# Mutating a minibinder against an OmpR/PhoB-type domain

The starting design was a 76-residue minibinder that laid its strands across helices and loops of its target, an OmpR/PhoB-type domain-containing protein from Faecalibacterium. Every complex described here was modeled, and every binding outcome was predicted rather than measured.

Target sequence: MQAKRLCAHGVQLELDCNRVWVDGREVNLTETEYKILRLLMQNPQRIFPVQTLYELVWNEPYYYVSNGTVMVHIRNLRTKIEEDPQSPRRICTVWGKGYHFANGGEDDHE

Starting binder: QKVEEKTLSEVFKLYPGFTKSKLKYEEADGYLEEFESKDGKYFLAASKFKDKKYATIFKGDDVIKVYRVDSLSDFQ

The binder's Val3, Phe49, Tyr54 and Val66 gathered around the target's Tyr64, in a loop of consecutive tyrosines. Binder Phe43 and Phe58 rested on the neighboring helix at target Val72, while binder Glu26 formed a salt bridge with target Arg78.

## Around the target's tyrosine loop

The first trial changed the binder's glutamate 27 to glutamine and phenylalanine 49 to tyrosine. Glu27, on the first strand, had touched target Trp95, and Phe49, on the third, had lain against target Tyr62, Tyr63 and Tyr64. Predicted affinity rose, and both mutations were carried forward. Gln27 only brushed target Val50 and Asn67, while Tyr49 kept the aromatic packing and hydrogen-bonded to the backbone of target Tyr62. That bond may have helped, but neither mutation was tested alone.

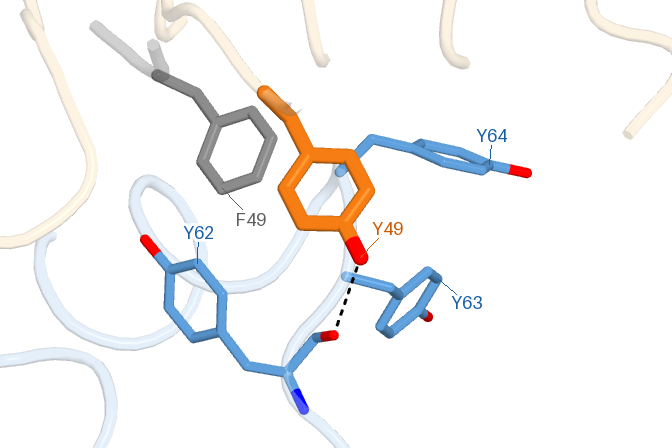
Phenylalanine 49 to tyrosine, with the old side chain gray, the new one orange, and target Tyr62, Tyr63 and Tyr64 blue. The close-ups each come from a single predicted structure, whose polar contacts are dashed; the text goes by what most predictions agree on, which may be fewer bonds.

Next came tyrosine 49 to valine, at that same loop contact. Against the best design so far, predicted binding was far weaker. The binder could not be placed reliably; valine was probably too short to replace a ring spanning the target's tyrosines.

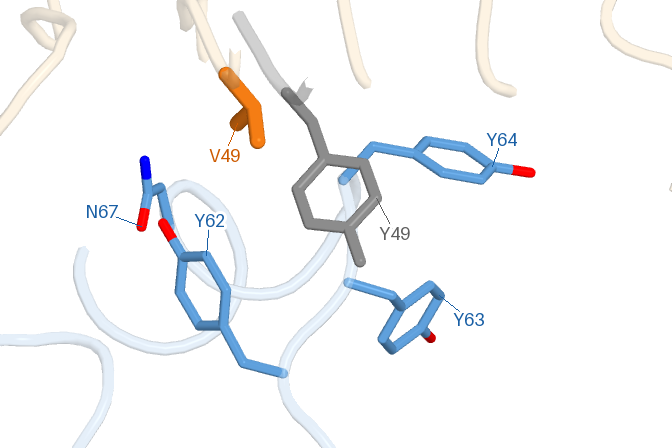
Tyrosine 49 to valine, beside target Tyr62, Tyr63 and Tyr64.

Valine 3 to methionine altered a binder loop residue resting on target Tyr64. Computed binding went down. Methionine still reached that tyrosine, but binder Phe43 lost target Val72, suggesting that the longer side chain disturbed the fit elsewhere.

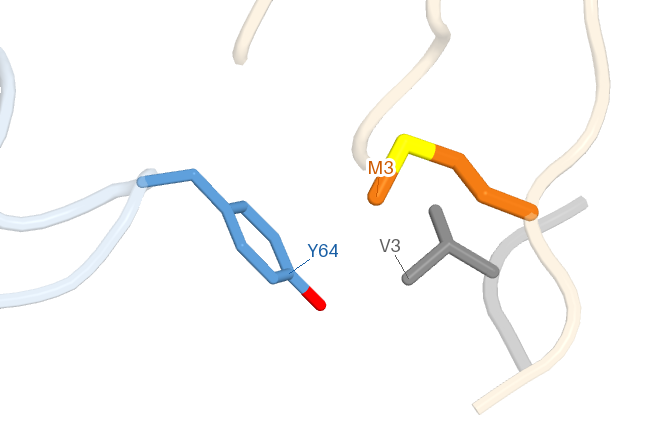
Valine 3 to methionine, beside target Tyr64.

On the binder's third strand, serine 47 to arginine replaced a residue that grazed target Tyr64. Predicted affinity fell sharply. No dependable pose emerged, perhaps because there was little room for a long, charged side chain.

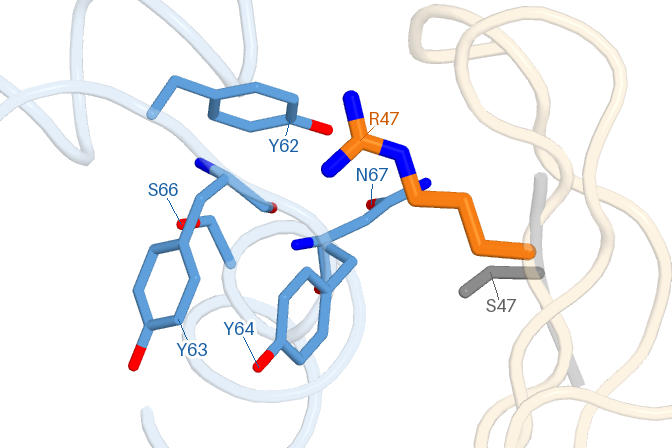
Serine 47 to arginine, overlaid on the earlier pose near target Tyr64, Ser66 and Asn67.

## The binder's first strand and following loop

Alanine 28 to leucine enlarged a binder loop residue that had no consistent target contact. Predicted binding was reduced. Leucine found no steady partner either, so the contacts left this result unexplained.

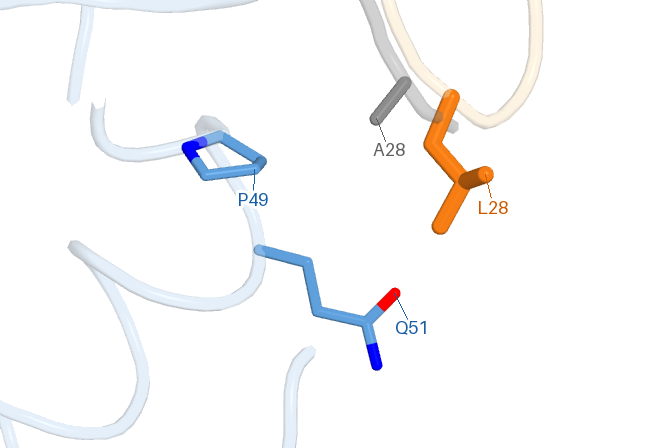
Alanine 28 to leucine, with target Pro49 and Gln51.

The next trial paired aspartate 29 to glycine with tyrosine 54 to phenylalanine. In the binder's loop, Asp29 had skimmed target Tyr62; on its fourth strand, Tyr54 had leaned on target Tyr64. The pair weakened predicted binding. Gly29 lightly touched target Val50, and Phe54 preserved the ring contact. Either a looser loop or the missing hydroxyl could have been responsible.

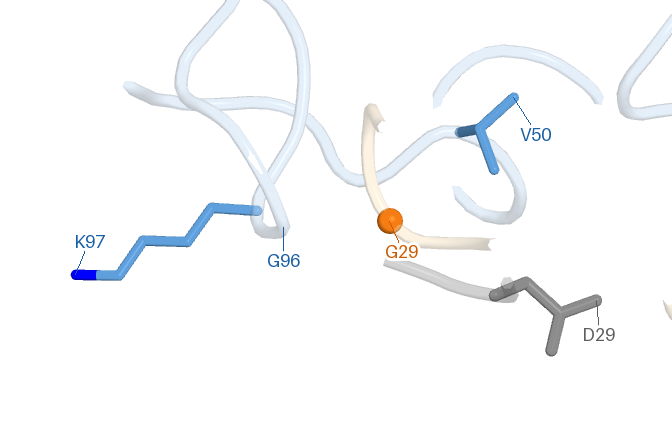
Aspartate 29 to glycine near target Val50, Gly96 and Lys97, with the old binder overlaid on the new pose.

Glutamine 27 to aspartate revisited the binder position that brushed target Val50 and Asn67. Predicted affinity fell. Aspartate made a salt bridge with target Arg78 and hydrogen bonds to target Thr93 and Tyr99, but the whole binder shifted. It gained contacts with target Asn67 and Val72, while its Glu34 left target Met71 and its Glu36 and Phe43 left target Arg75. The losses apparently outweighed the gains.

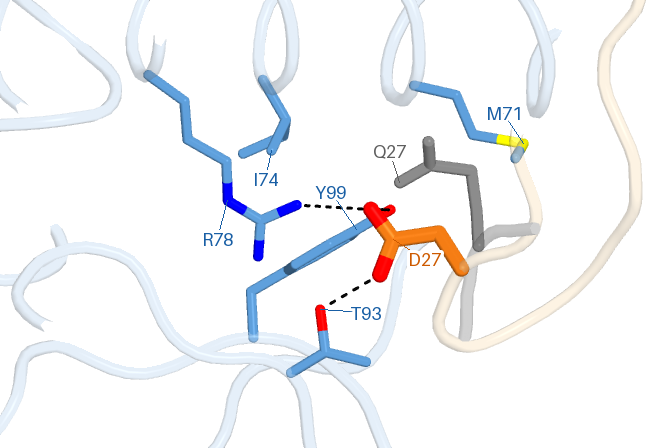
Glutamine 27 to aspartate near target Arg78, Thr93 and Tyr99, with the old binder overlaid on the new pose.

Tyrosine 31 to isoleucine, on the binder's second strand, came with phenylalanine 43 to arginine, on its third. The tyrosine had grazed target Asn67, and the phenylalanine had covered target Val72 and Arg75. Computed binding dropped steeply, and the pose became uncertain. Arg43 may have repelled the target's arginine, though the two mutations could not be separated.

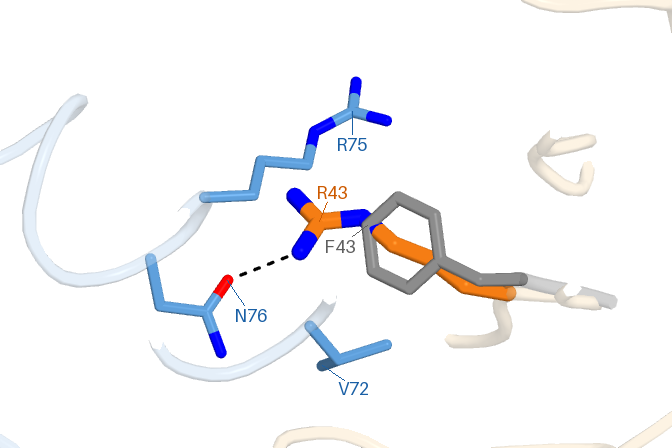
Phenylalanine 43 to arginine, beside target Val72, Arg75 and Asn76.

Back in the binder's loop, aspartate 29 to arginine reversed a charge at the fringe of target Tyr62. Predicted binding was greatly reduced, with no reliable placement. Together with the glycine trial, this hinted that aspartate supported the loop's shape or charge balance, although its faint contact explained little.

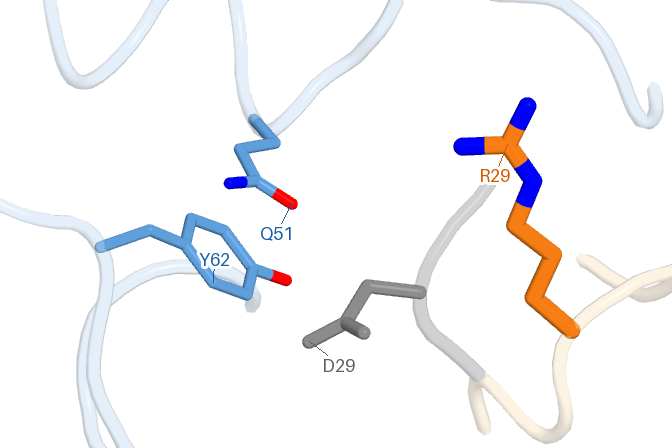
Aspartate 29 to arginine, overlaid on the earlier pose near target Gln51 and Tyr62.

## Along the target's helix

Glutamate 36 to tryptophan, on the binder's second strand, replaced a salt-bridge partner of target Arg75. Predicted affinity declined. Tryptophan lay against the arginine, but binder Glu34 also lost its salt bridge there. Packing seemed a poor substitute for paired charges.

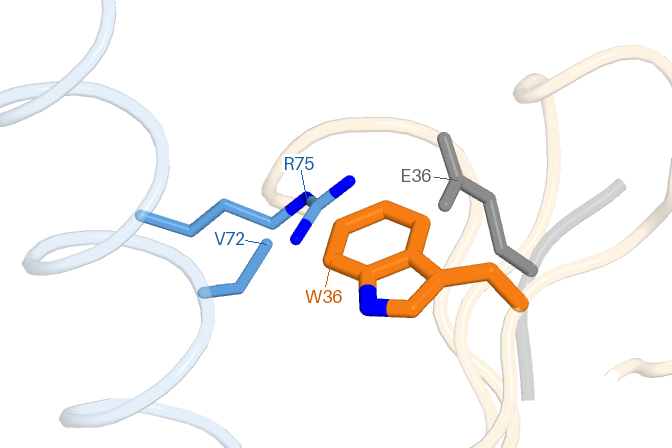
Glutamate 36 to tryptophan, beside target Val72 and Arg75.

Another trial combined serine 47 to tyrosine with glycine 60 to asparagine. The binder's serine had just reached target Tyr64, and its loop glycine had skimmed target Val72 and Asn76. Predicted binding was much weaker, and no trustworthy pose was found. Crowding at position 47 would fit the earlier arginine result, but asparagine may have contributed.

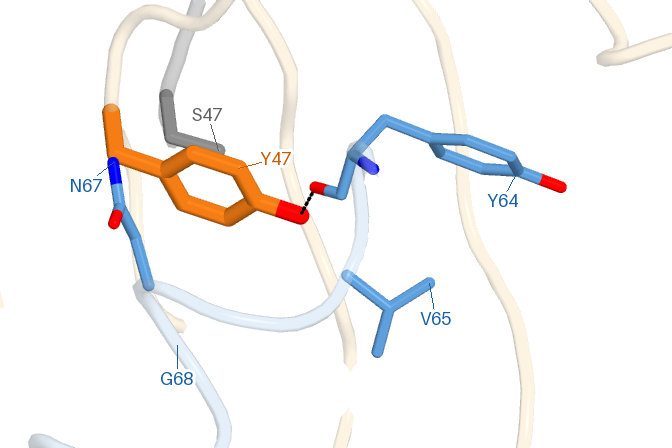
Serine 47 to tyrosine, with target Tyr64, Val65, Asn67 and Gly68.

On the binder's fifth strand, valine 63 to arginine changed a residue in marginal contact with target Thr69. Computed binding went down. Arginine settled against target Val65, binder Glu26 reached target Trp95, and binder Asp61 hydrogen-bonded to target Thr30. These gains did not explain the decline.

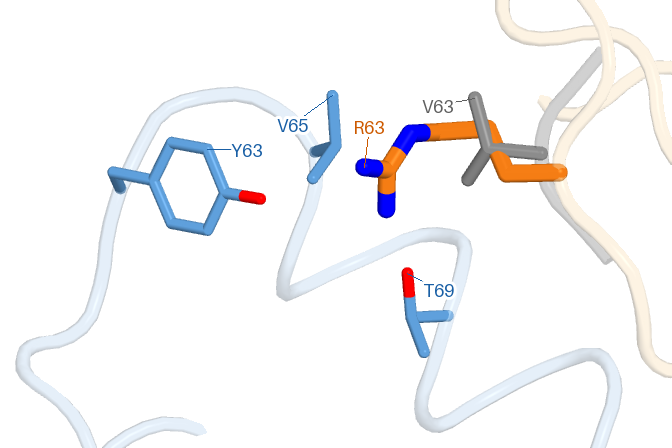
Valine 63 to arginine, with target Tyr63, Val65 and Thr69.

Phenylalanine 43 to leucine removed the binder ring lying over target Val72 and Arg75. Predicted binding was essentially unchanged, and the best design so far kept phenylalanine. Leucine held both contacts, and binder Glu26 gained target Trp95. In this pose, a smaller hydrophobic residue seemed sufficient.

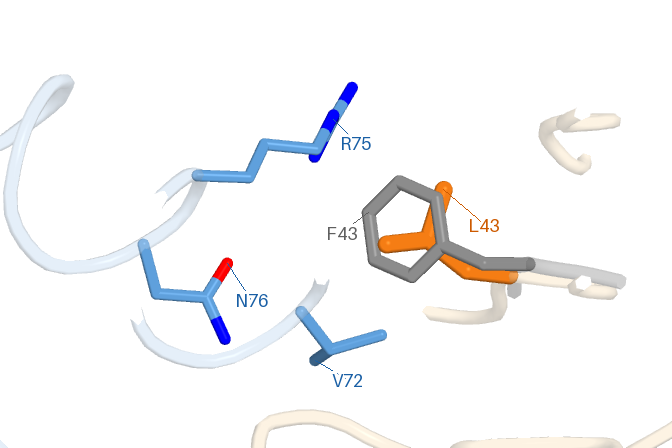
Phenylalanine 43 to leucine, beside target Val72, Arg75 and Asn76.

Glycine 60 to threonine added a side chain where the binder's loop skimmed target Val72 and Asn76. Predicted affinity rose sharply, making this the best design so far. Threonine itself only grazed target Val72, but the pose shifted. Binder Tyr25 gained packing and a hydrogen bond with target Gln86, and binder Gln27 met target Met71. Binder Asp61 moved away from the like charge of target Glu33, while binder Glu34 and Glu36 lost target Met71 and Arg75, respectively. Threonine restricts a backbone more than glycine does, so it may have acted by reshaping the loop and reseating the binder.

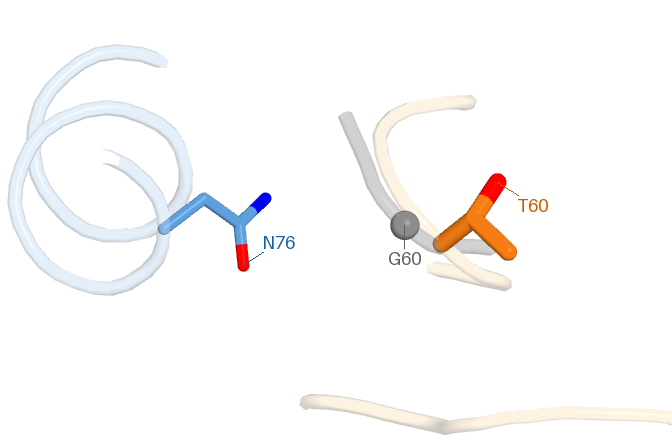
Glycine 60 to threonine, near target Asn76.

With Thr60 carried forward, serine 47 to tryptophan changed a binder residue that now rested on target Asn67. Computed binding fell a long way. Tryptophan spread over target Tyr64, Val65, Asn67, Gly68 and Met71. Despite other gains, binder Tyr25 lost its hydrogen bond to target Gln86, and binder Phe43 and Tyr49 lost target Val72 and Tyr62, respectively. The bulky ring probably acted as a wedge.

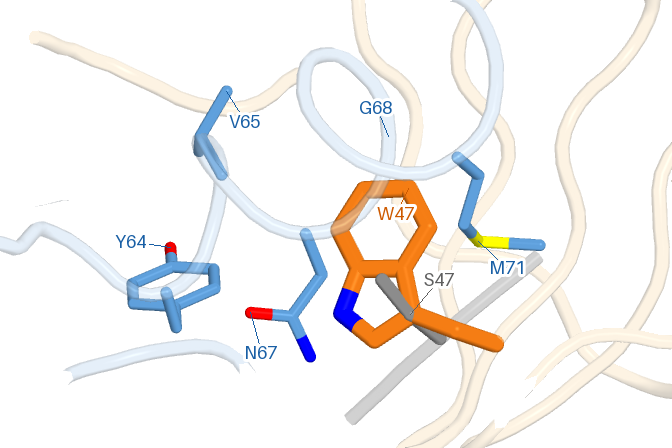
Serine 47 to tryptophan, among target Tyr64, Val65, Asn67, Gly68 and Met71.

Phenylalanine 43 to leucine was then tried in the Thr60 binder, where the ring still covered target Val72 and Arg75. This time predicted binding was far weaker. Leucine held only the valine, and binder Tyr25 lost its hydrogen bond to target Gln86. The shifted pose apparently needed phenylalanine's longer reach.

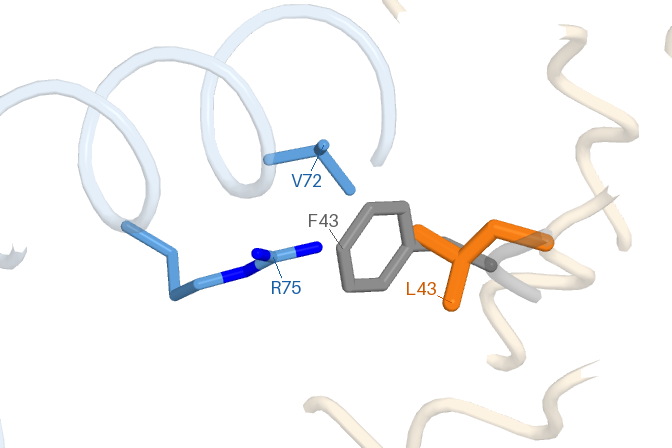
Phenylalanine 43 to leucine near target Val72 and Arg75, with the old binder overlaid on the new pose.

Phenylalanine 43 to leucine and serine 47 to tryptophan were also combined, altering the binder's contacts with target Val72, Arg75 and Asn67. Predicted affinity fell steeply. Leucine kept only target Arg75, while tryptophan covered target Val65, Asn67, Gly68 and Met71. Binder Glu36 regained its salt bridge, but binder Val3 and Leu32 lost target Tyr64 and Val72, respectively. Shrinking one side chain evidently did not compensate for enlarging the other.

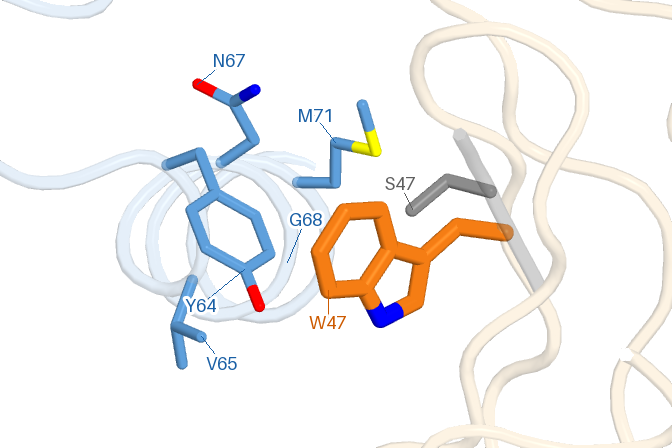
Serine 47 to tryptophan near target Val65, Asn67, Gly68 and Met71, with the old binder overlaid on the new pose.

## The whole interface

The overall best design carried glutamate 27 to glutamine, phenylalanine 49 to tyrosine and glycine 60 to threonine. Its predicted binding was far stronger than the starting design's, and its interface was modeled with confidence.

Final binder: QKVEEKTLSEVFKLYPGFTKSKLKYEQADGYLEEFESKDGKYFLAASKYKDKKYATIFKTDDVIKVYRVDSLSDFQ

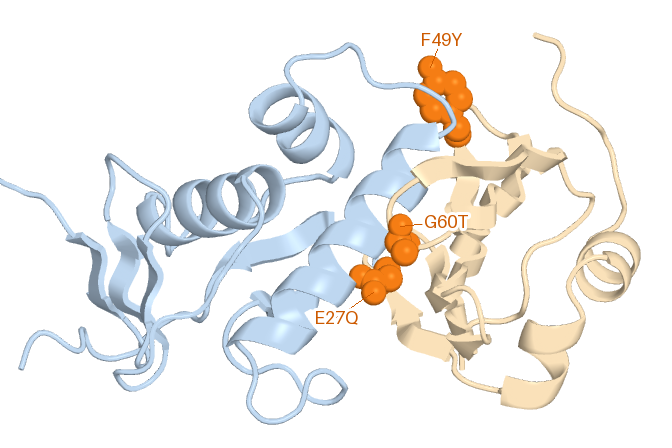
The final complex, with the target pale blue, the binder pale orange, and side chains that differ from the start as orange spheres.

At the target's tyrosine loop, the predictions favored an aromatic ring at binder position 49, with the binder's Val3, Tyr54 and Val66 around target Tyr64. Along the helix, they favored hydrophobic cover of target Val72 by binder Leu32, Phe43 and Phe58, an acidic partner such as binder Glu34 for target Arg75, and a small serine at binder position 47. Threonine was preferred to glycine at binder position 60, in a pose where binder Tyr25 hydrogen-bonded to target Arg75 and Gln86, and binder Gln27 to target Tyr99.

In the binder, the predictions disfavored bulk at position 47, larger residues at 3 and 28, aspartate at 27, tryptophan at 36, arginine at 29 or 63 and, once the pose had shifted, leucine at 43. Overall, they favored keeping the target's loop and helix engaged together over adding contacts at any one position.